The surface that this nanobody covers on a YopX family protein from Streptococcus is built mainly from strands and loops, including the stretch near the C-terminus. It mixes nonpolar side chains with acidic and basic ones. All structures and effects described here are computed predictions, unverified by measurement.

Target: MTIPKFRAWFKQGSKMVNVATIDFLEKEVKSHANVMYSFDEIELMQSTGLVDENGKEVFEGDIVKLFDKDLYVVEWSSQEASYKLIPVDKQWSDCYFSNYENITKIIEVIGNVWENQELVEED

Starting nanobody: QVQLVESGGGLVQAGDSLRLACAASGITISSYSMGWFRQAPGKEREYIARITRKGGRTYYADSVKGRYTISRDNAKNTAYLQMNSLKPEDTANYYCAASTNIFLDRYLSLIQYWGQGTQVTVSS

Modelled complex:
Amino acid sequence: MTIPKFRAWFKQGSKMVNVATIDFLEKEVKSHANVMYSFDEIELMQSTGLVDENGKEVFEGDIVKLFDKDLYVVEWSSQEASYKLIPVDKQWSDCYFSNYENITKIIEVIGNVWENQELVEED
Amino acid sequence: QVQLVESGGGLVQAGDSLRLACAASGITISSYSMGWFRQAPGKEREYIARITRKGGRTYYADSVKGRYTISRDNAKNTAYLQMNSLKPEDTANYYCAASTNIFLDRYLSLIQYWGQGTQVTVSS
């Protein structure tokens, strides 16, 4: 059994928190620091269940460097039932995790779109 | 104080066209990607279109592709949405948005400024 992991971006406080509990009835999450946030206050994101080349867990909305070169954002694609990499540089195309034999050996997490907005700004 | 003010909404019939404008004050839109969103009653706010900072690229949601055209006039500090071949399902409150990041269509929490909206109602 694989237990899903989550993190949450607290919008008003501009702060990423690791999720300890999710209460679907009350529509709240609790951080490991025992702070409660309503669903309306946060962007909830799930771990892909994979790690990058340095062993860092990869989440939705992470910014990764692919082949030690270009930047991509990790996103779930319900159409393809797979995680994909959306290029920051729009001259490149979307890439899918399923296109690679071992995605964990070719990506490095360098941030995420909430904490590192400068990395996804338009030129 | 930053404001985005939408105008040009109204009641029209199916098949009609409308042009929305989003006039900005307090910011210079040449530094921002501009987008349009809509929200029908009881539904989530839906991404429609965006235009890059310099206007060189435009992007559209599948639901409006071919019917809507986003544009900008940086000298007038205004963004536009030309809506053609309107359908009753296009009925919604339409919002202008401004953001510096390229994922305006995916991460609404990263949008820096929102307009107050202008109502578009399309009768059959």

Residues are numbered sequentially along each chain, without an antibody numbering scheme. Each variant is made from the baseline, the best design so far, and its mutations are kept only if it becomes the new baseline.

The first variant changes Leu110 to Gly in the binder's CDR3. The leucine's partners are unknown, since the starting design cannot be placed reliably on the target. Against that baseline, predicted binding is judged worse. The placement remains uncertain, so no contact explains the result, though glycine removes nonpolar surface and may loosen the loop.

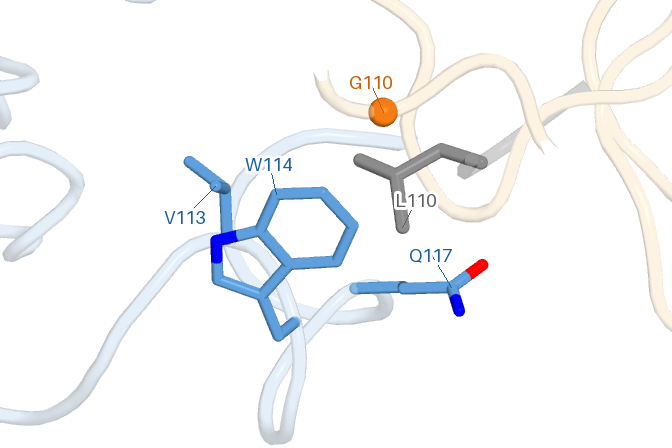
Leu110 to Gly near target Val113, Trp114 and Gln117, with the old side chain gray, the new residue orange and the target's residues blue. The close-ups each come from a single predicted structure, whose polar contacts are dashed; the text goes by what most predictions agree on, which may be fewer bonds.

Tyr107 to Phe alters another CDR3 residue with undefined partners. It is expected to improve binding, and the variant becomes the baseline. A definite complex now emerges, with Phe107 against target Glu43, Gly61, Val73, Val113 and Trp114. Only a hydroxyl has gone, which suggests that this largely nonpolar site makes a polar group costly to bury.

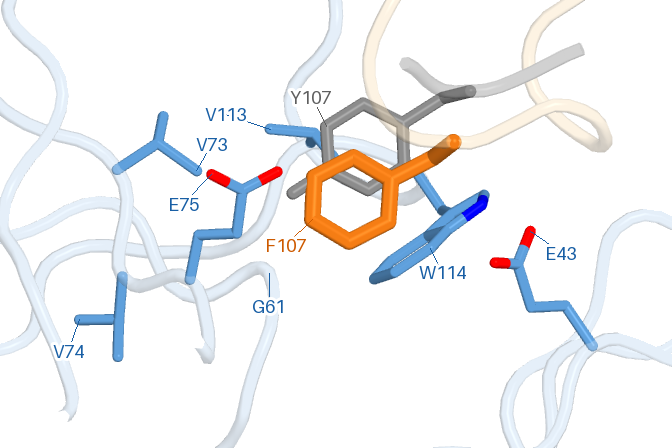
Tyr107 to Phe among target Glu43, Gly61, Val73, Val113 and Trp114.

Phe107 to Ser replaces the ring lying in that site. Checked in silico, it looks like a large downgrade. The binder no longer has a clear position, probably because serine is too small and polar to cover the target's valines and tryptophan.

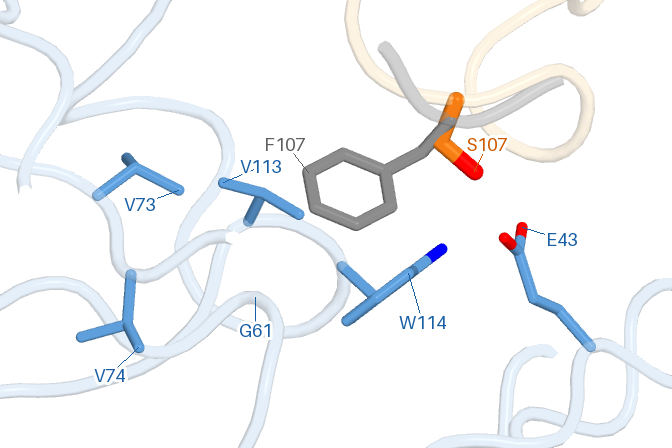
Phe107 to Ser, laid onto the earlier pose, with target Val73, Val113 and Trp114.

The next variant combines Ser33 to Lys in CDR1 with Ile102 to Tyr and Arg106 to Tyr in CDR3. Ser33 hydrogen-bonds to target Glu122. Ile102 touches target Val88, Val120 and Glu122, pairing backbones with Val120. Arg106 lies on target Ile86 and forms a salt bridge with Glu75, close to the like charges of Lys84 and Lys90. Through these mutations, predicted affinity falls sharply. No dependable complex results; lost polar bonds and crowding are both plausible causes.

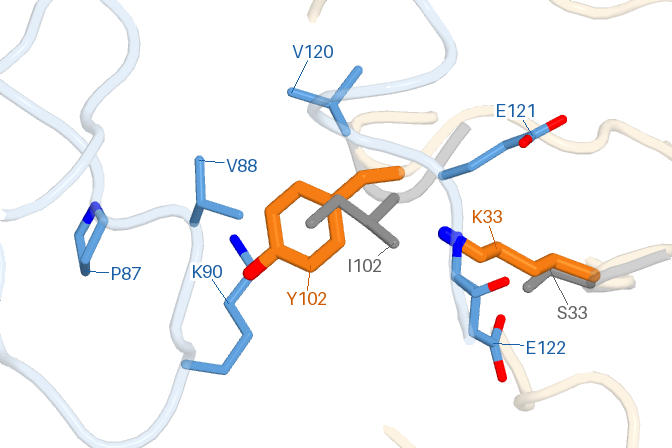
Ile102 to Tyr and Ser33 to Lys, laid onto the earlier pose, with target Val88, Val120 and Glu122.

Tyr59 to Lys, Arg106 to Pro and Phe107 to Tyr come together. Tyr59, in CDR2, grazes target Lys90, while Arg106 pairs with target Glu75 and Phe107 occupies the nonpolar site. The set merits a look because it greatly impairs modelled binding. The interface becomes undefined. The restored hydroxyl probably contributes, though proline also removes a charge and constrains the backbone.

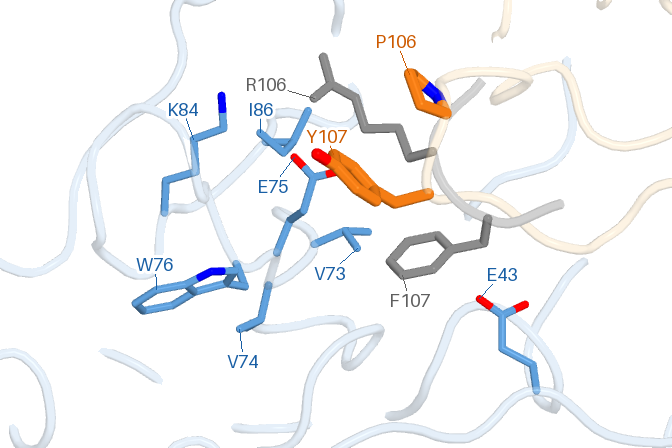
Phe107 to Tyr and Arg106 to Pro, laid onto the earlier pose, with target Val73, Glu75 and Ile86.

Tyr59 to Gln changes only the residue that grazes target Lys90. Compared with the baseline, its computed binding is worse. The model finds no settled arrangement, a result that so marginal a contact does not explain.

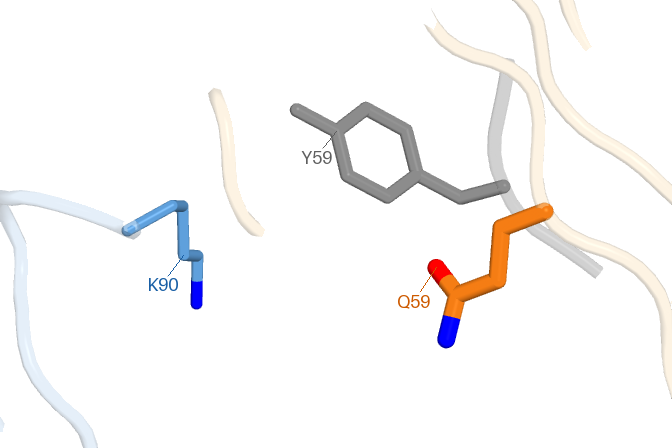
Tyr59 to Gln beside target Lys90.

Phe103 to Thr replaces a CDR3 ring resting on target Val73, Ile86, Val88 and Val120. It is expected to weaken binding. The new contacts are uncertain, but a short, partly polar side chain probably cannot span this aliphatic patch.

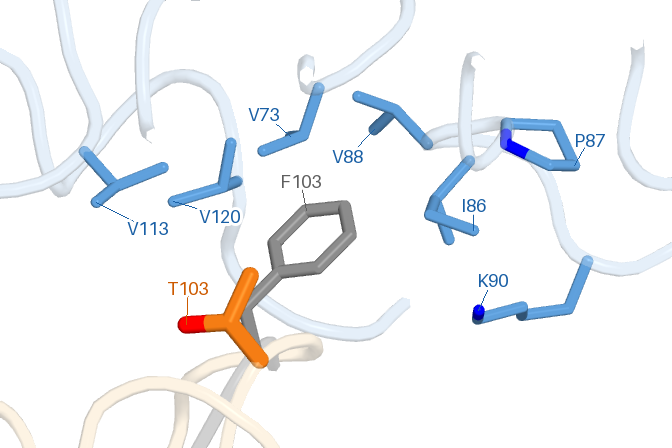
Phe103 to Thr with target Val73, Ile86, Val88 and Val120.

Phe107 to Thr returns to the ring beside target Val73, Val113 and Trp114. In silico, it appears a major step down, with no reliable binding geometry. Threonine fares like serine, consistent with a site that needs a large nonpolar group.

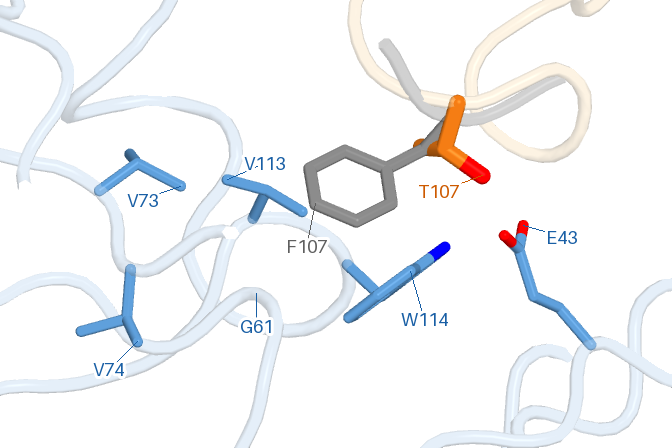
Phe107 to Thr, laid onto the earlier pose, with target Val73, Val113 and Trp114.

Ile102 to Met modifies the binder where it meets target Val88, Val120 and Glu122. Predicted affinity rises greatly, and Met102 joins Phe107 in the baseline. Methionine keeps those partners and the backbone hydrogen bond, and also reaches target Lys90. Its longer, unbranched chain probably follows the surface better. Elsewhere, binder Phe103 gains target Val113, binder Arg53 shifts from target Glu122 to Asp123, and binder Arg50 comes near the like charge of Lys90.

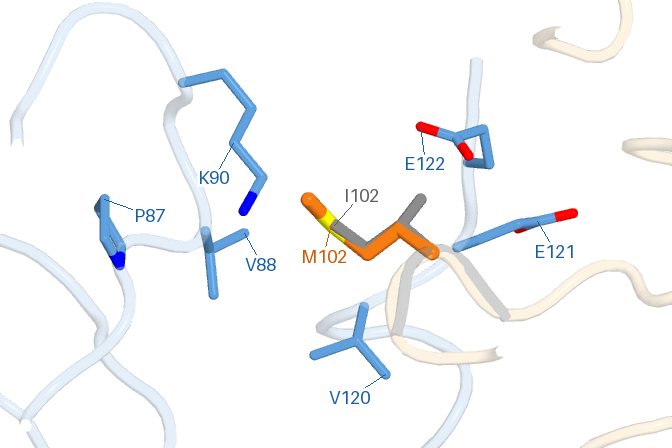
Ile102 to Met with target Val88, Lys90, Val120 and Glu122.

Phe103 to Leu exchanges the ring now covering target Val73, Ile86, Val88, Val113 and Val120. It deserves attention because it severely impairs predicted binding. The complex loses definition. Since leucine is also hydrophobic, the patch seems to need the reach or flat shape of the ring.

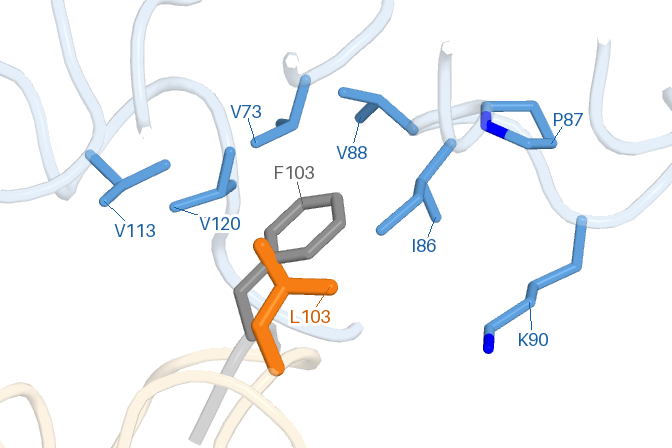
Phe103 to Leu with target Val73, Ile86, Val88, Val113 and Val120.

Arg57 to Gln neutralizes a CDR2 residue that only brushes target Lys90. Its modelled binding is judged about equal to that of the baseline, which stands. Glutamine finds no lasting partner, and binder Arg53 leaves target Asp123, suggesting that neither contact contributes much.

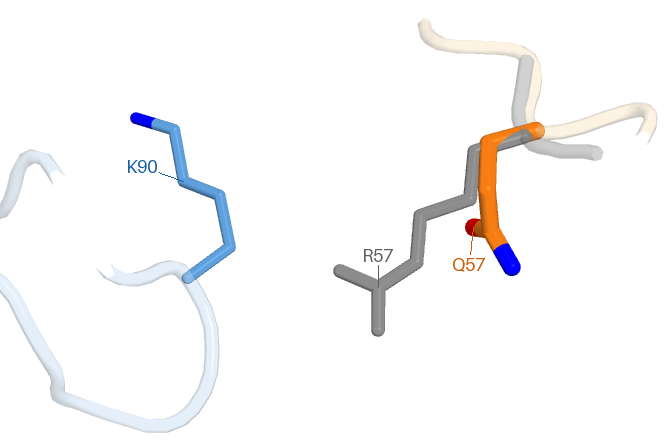
Arg57 to Gln beside target Lys90.

Leu108 to Phe enlarges a CDR3 residue in glancing contact with target Glu43. Binding is expected to weaken. The ring makes the same faint contact, so the interface offers no clear explanation.

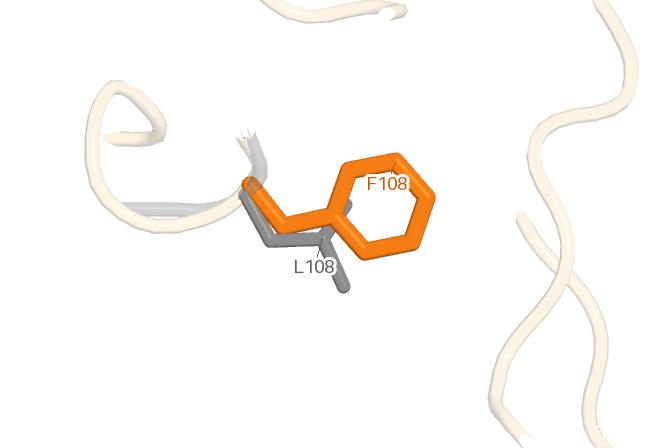
Leu108 to Phe, with no target residue near enough to be drawn.

Arg50 to Asn, Met102 to Phe and Phe103 to Tyr form one variant. Arg50, in CDR2, makes a salt bridge with target Glu122, and the other two share target Val88 and Val120. Checked computationally, the combination looks far worse, and its position on the target is unresolved. The lost charge, added bulk or a hydroxyl on the aliphatic patch could each be responsible.

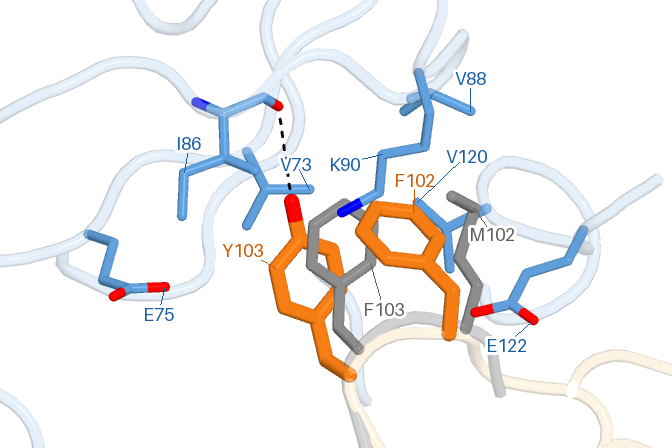
Phe103 to Tyr and Met102 to Phe with target Val73, Ile86, Val88 and Val120.

Arg106 to Phe isolates the residue lying on target Glu75 and Ile86, near Lys84. With this mutation, computed affinity falls. The ring still touches Glu75 and Ile86 but cannot form the salt bridge, which apparently outweighs any repulsion between arginine and Lys84.

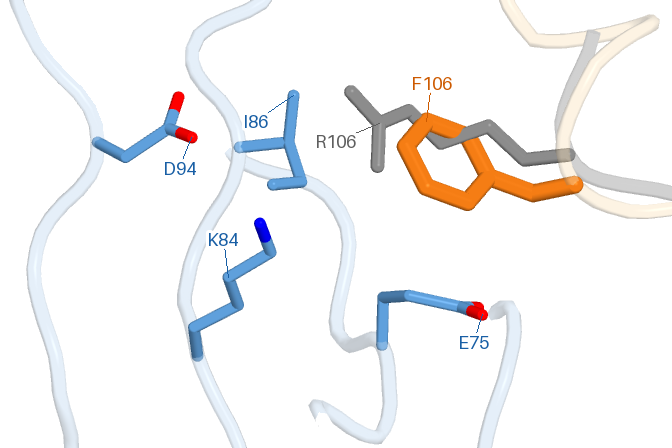
Arg106 to Phe with target Glu75, Lys84 and Ile86.

Lys54 to Gly removes a CDR2 side chain that just reaches target Asp123. It is instructive because predicted binding hardly moves, and the baseline stays. Glycine makes no persistent contact, so the lysine's light touch is probably dispensable.

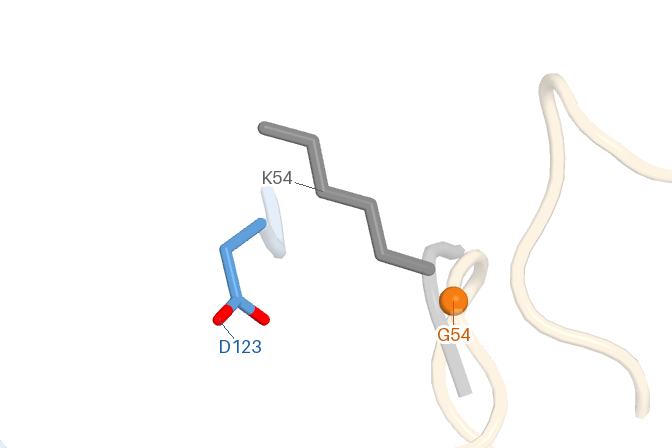
Lys54 to Gly beside target Asp123.

Asn101 to Leu, Met102 to Leu and Arg106 to Tyr all lie in CDR3. Asn101 hydrogen-bonds to the backbone of target Val113, Met102 spans target Val88, Lys90, Val120 and Glu122, and Arg106 pairs with target Glu75. Set against the baseline, predicted binding is far worse. Leu101 trades its hydrogen bond for contact with target Gln117 and Glu121. Leu102 keeps its backbone bond but loses Lys90 and Glu122, and Tyr106 packs without a salt bridge. Binder Ser109 also loses packing against target Glu43. These losses probably add up.

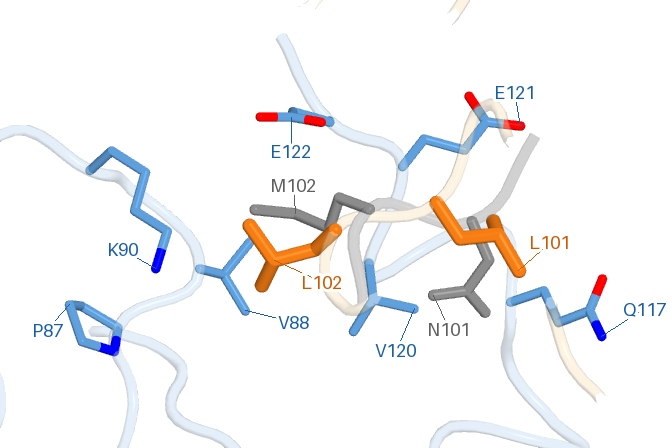
Met102 to Leu and Asn101 to Leu with target Val88, Gln117, Val120 and Glu121.

Arg106 to Tyr is next combined with Ser109 to Lys and Leu110 to Met. Arg106 supplies the bridge to target Glu75, Ser109 touches target Lys11 and hydrogen-bonds to Glu43 and Trp114, and Leu110 covers target Val113 and Trp114. Together they are expected to weaken binding greatly. No trustworthy arrangement remains. Lysine may not fit the serine's niche, but its effect cannot be separated from the others.

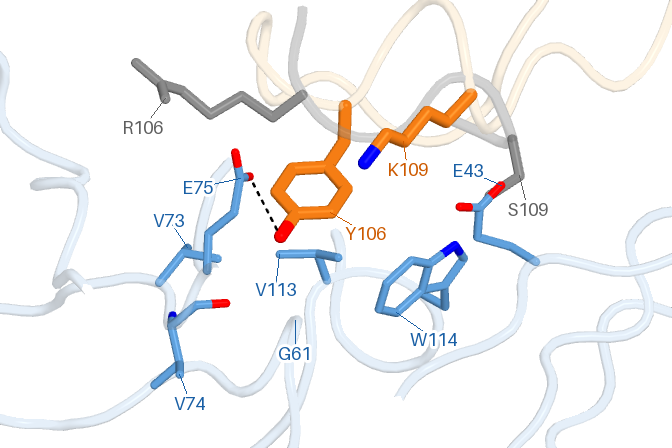
Arg106 to Tyr and Ser109 to Lys with target Glu43, Glu75 and Trp114.

Ser30 to Gly in CDR1 accompanies Gly55 to Lys and Tyr59 to Thr in CDR2. The first two have no regular target partner, and Tyr59 skims target Lys90. In silico this looks like an upgrade, and all three enter the baseline. Gly30 and Thr59 make no sustained contact, while Lys55 lightly touches target Asp123. Binder Arg53 regains target Glu122, and binder Phe103 loses target Val113. Extra positive charge near the acidic tail may help, but no single mutation can be credited.

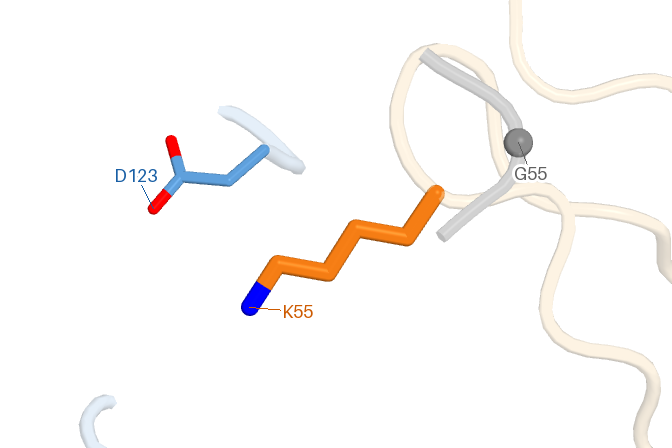
Gly55 to Lys beside target Asp123.

This variant is the best overall and is predicted to bind far better than the start, with a well-defined interface. It carries Ser30 to Gly, Gly55 to Lys, Tyr59 to Thr, Ile102 to Met and Tyr107 to Phe.

Final nanobody: QVQLVESGGGLVQAGDSLRLACAASGITIGSYSMGWFRQAPGKEREYIARITRKKGRTTYADSVKGRYTISRDNAKNTAYLQMNSLKPEDTANYYCAASTNMFLDRFLSLIQYWGQGTQVTVSS

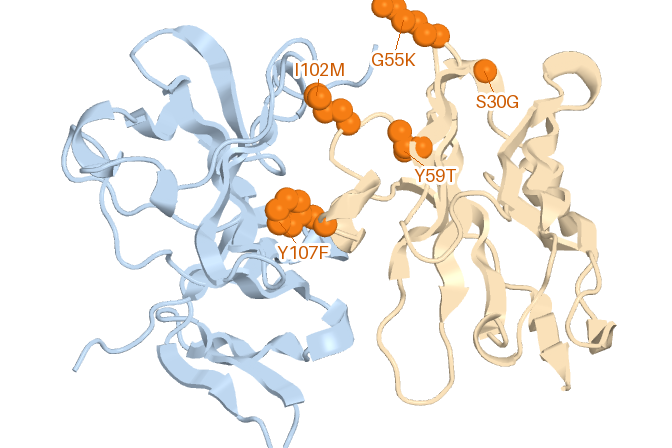
The final complex, with the target pale blue, the binder pale orange and side chains that differ from the start as orange spheres.

The predictions favor a binder whose CDR3 lays well-fitted nonpolar side chains across this target: Phe107 against target Val113 and Trp114, Phe103 over target Val73, Ile86, Val88 and Val120, and a flexible Met102 reaching from target Val120 to Lys90. Leu110 extends this cover, and Arg106 supplies a positive partner for target Glu75.

Polar contacts surround that core in the model, though they are not tested singly. Binder Ser33, Arg50, Thr52, Arg53 and Thr100 gather around target Glu122, Asn101 bonds to the target backbone, and the small Ser109 bonds to target Glu43 and Trp114. Binder positions 54 and 57 appear tolerant, whereas 59 and 108 can matter despite scant contact. The predictions argue against a hydroxyl-bearing side chain at 107, a smaller one at 103, an uncharged ring at 106, phenylalanine at 108 and glycine at 110.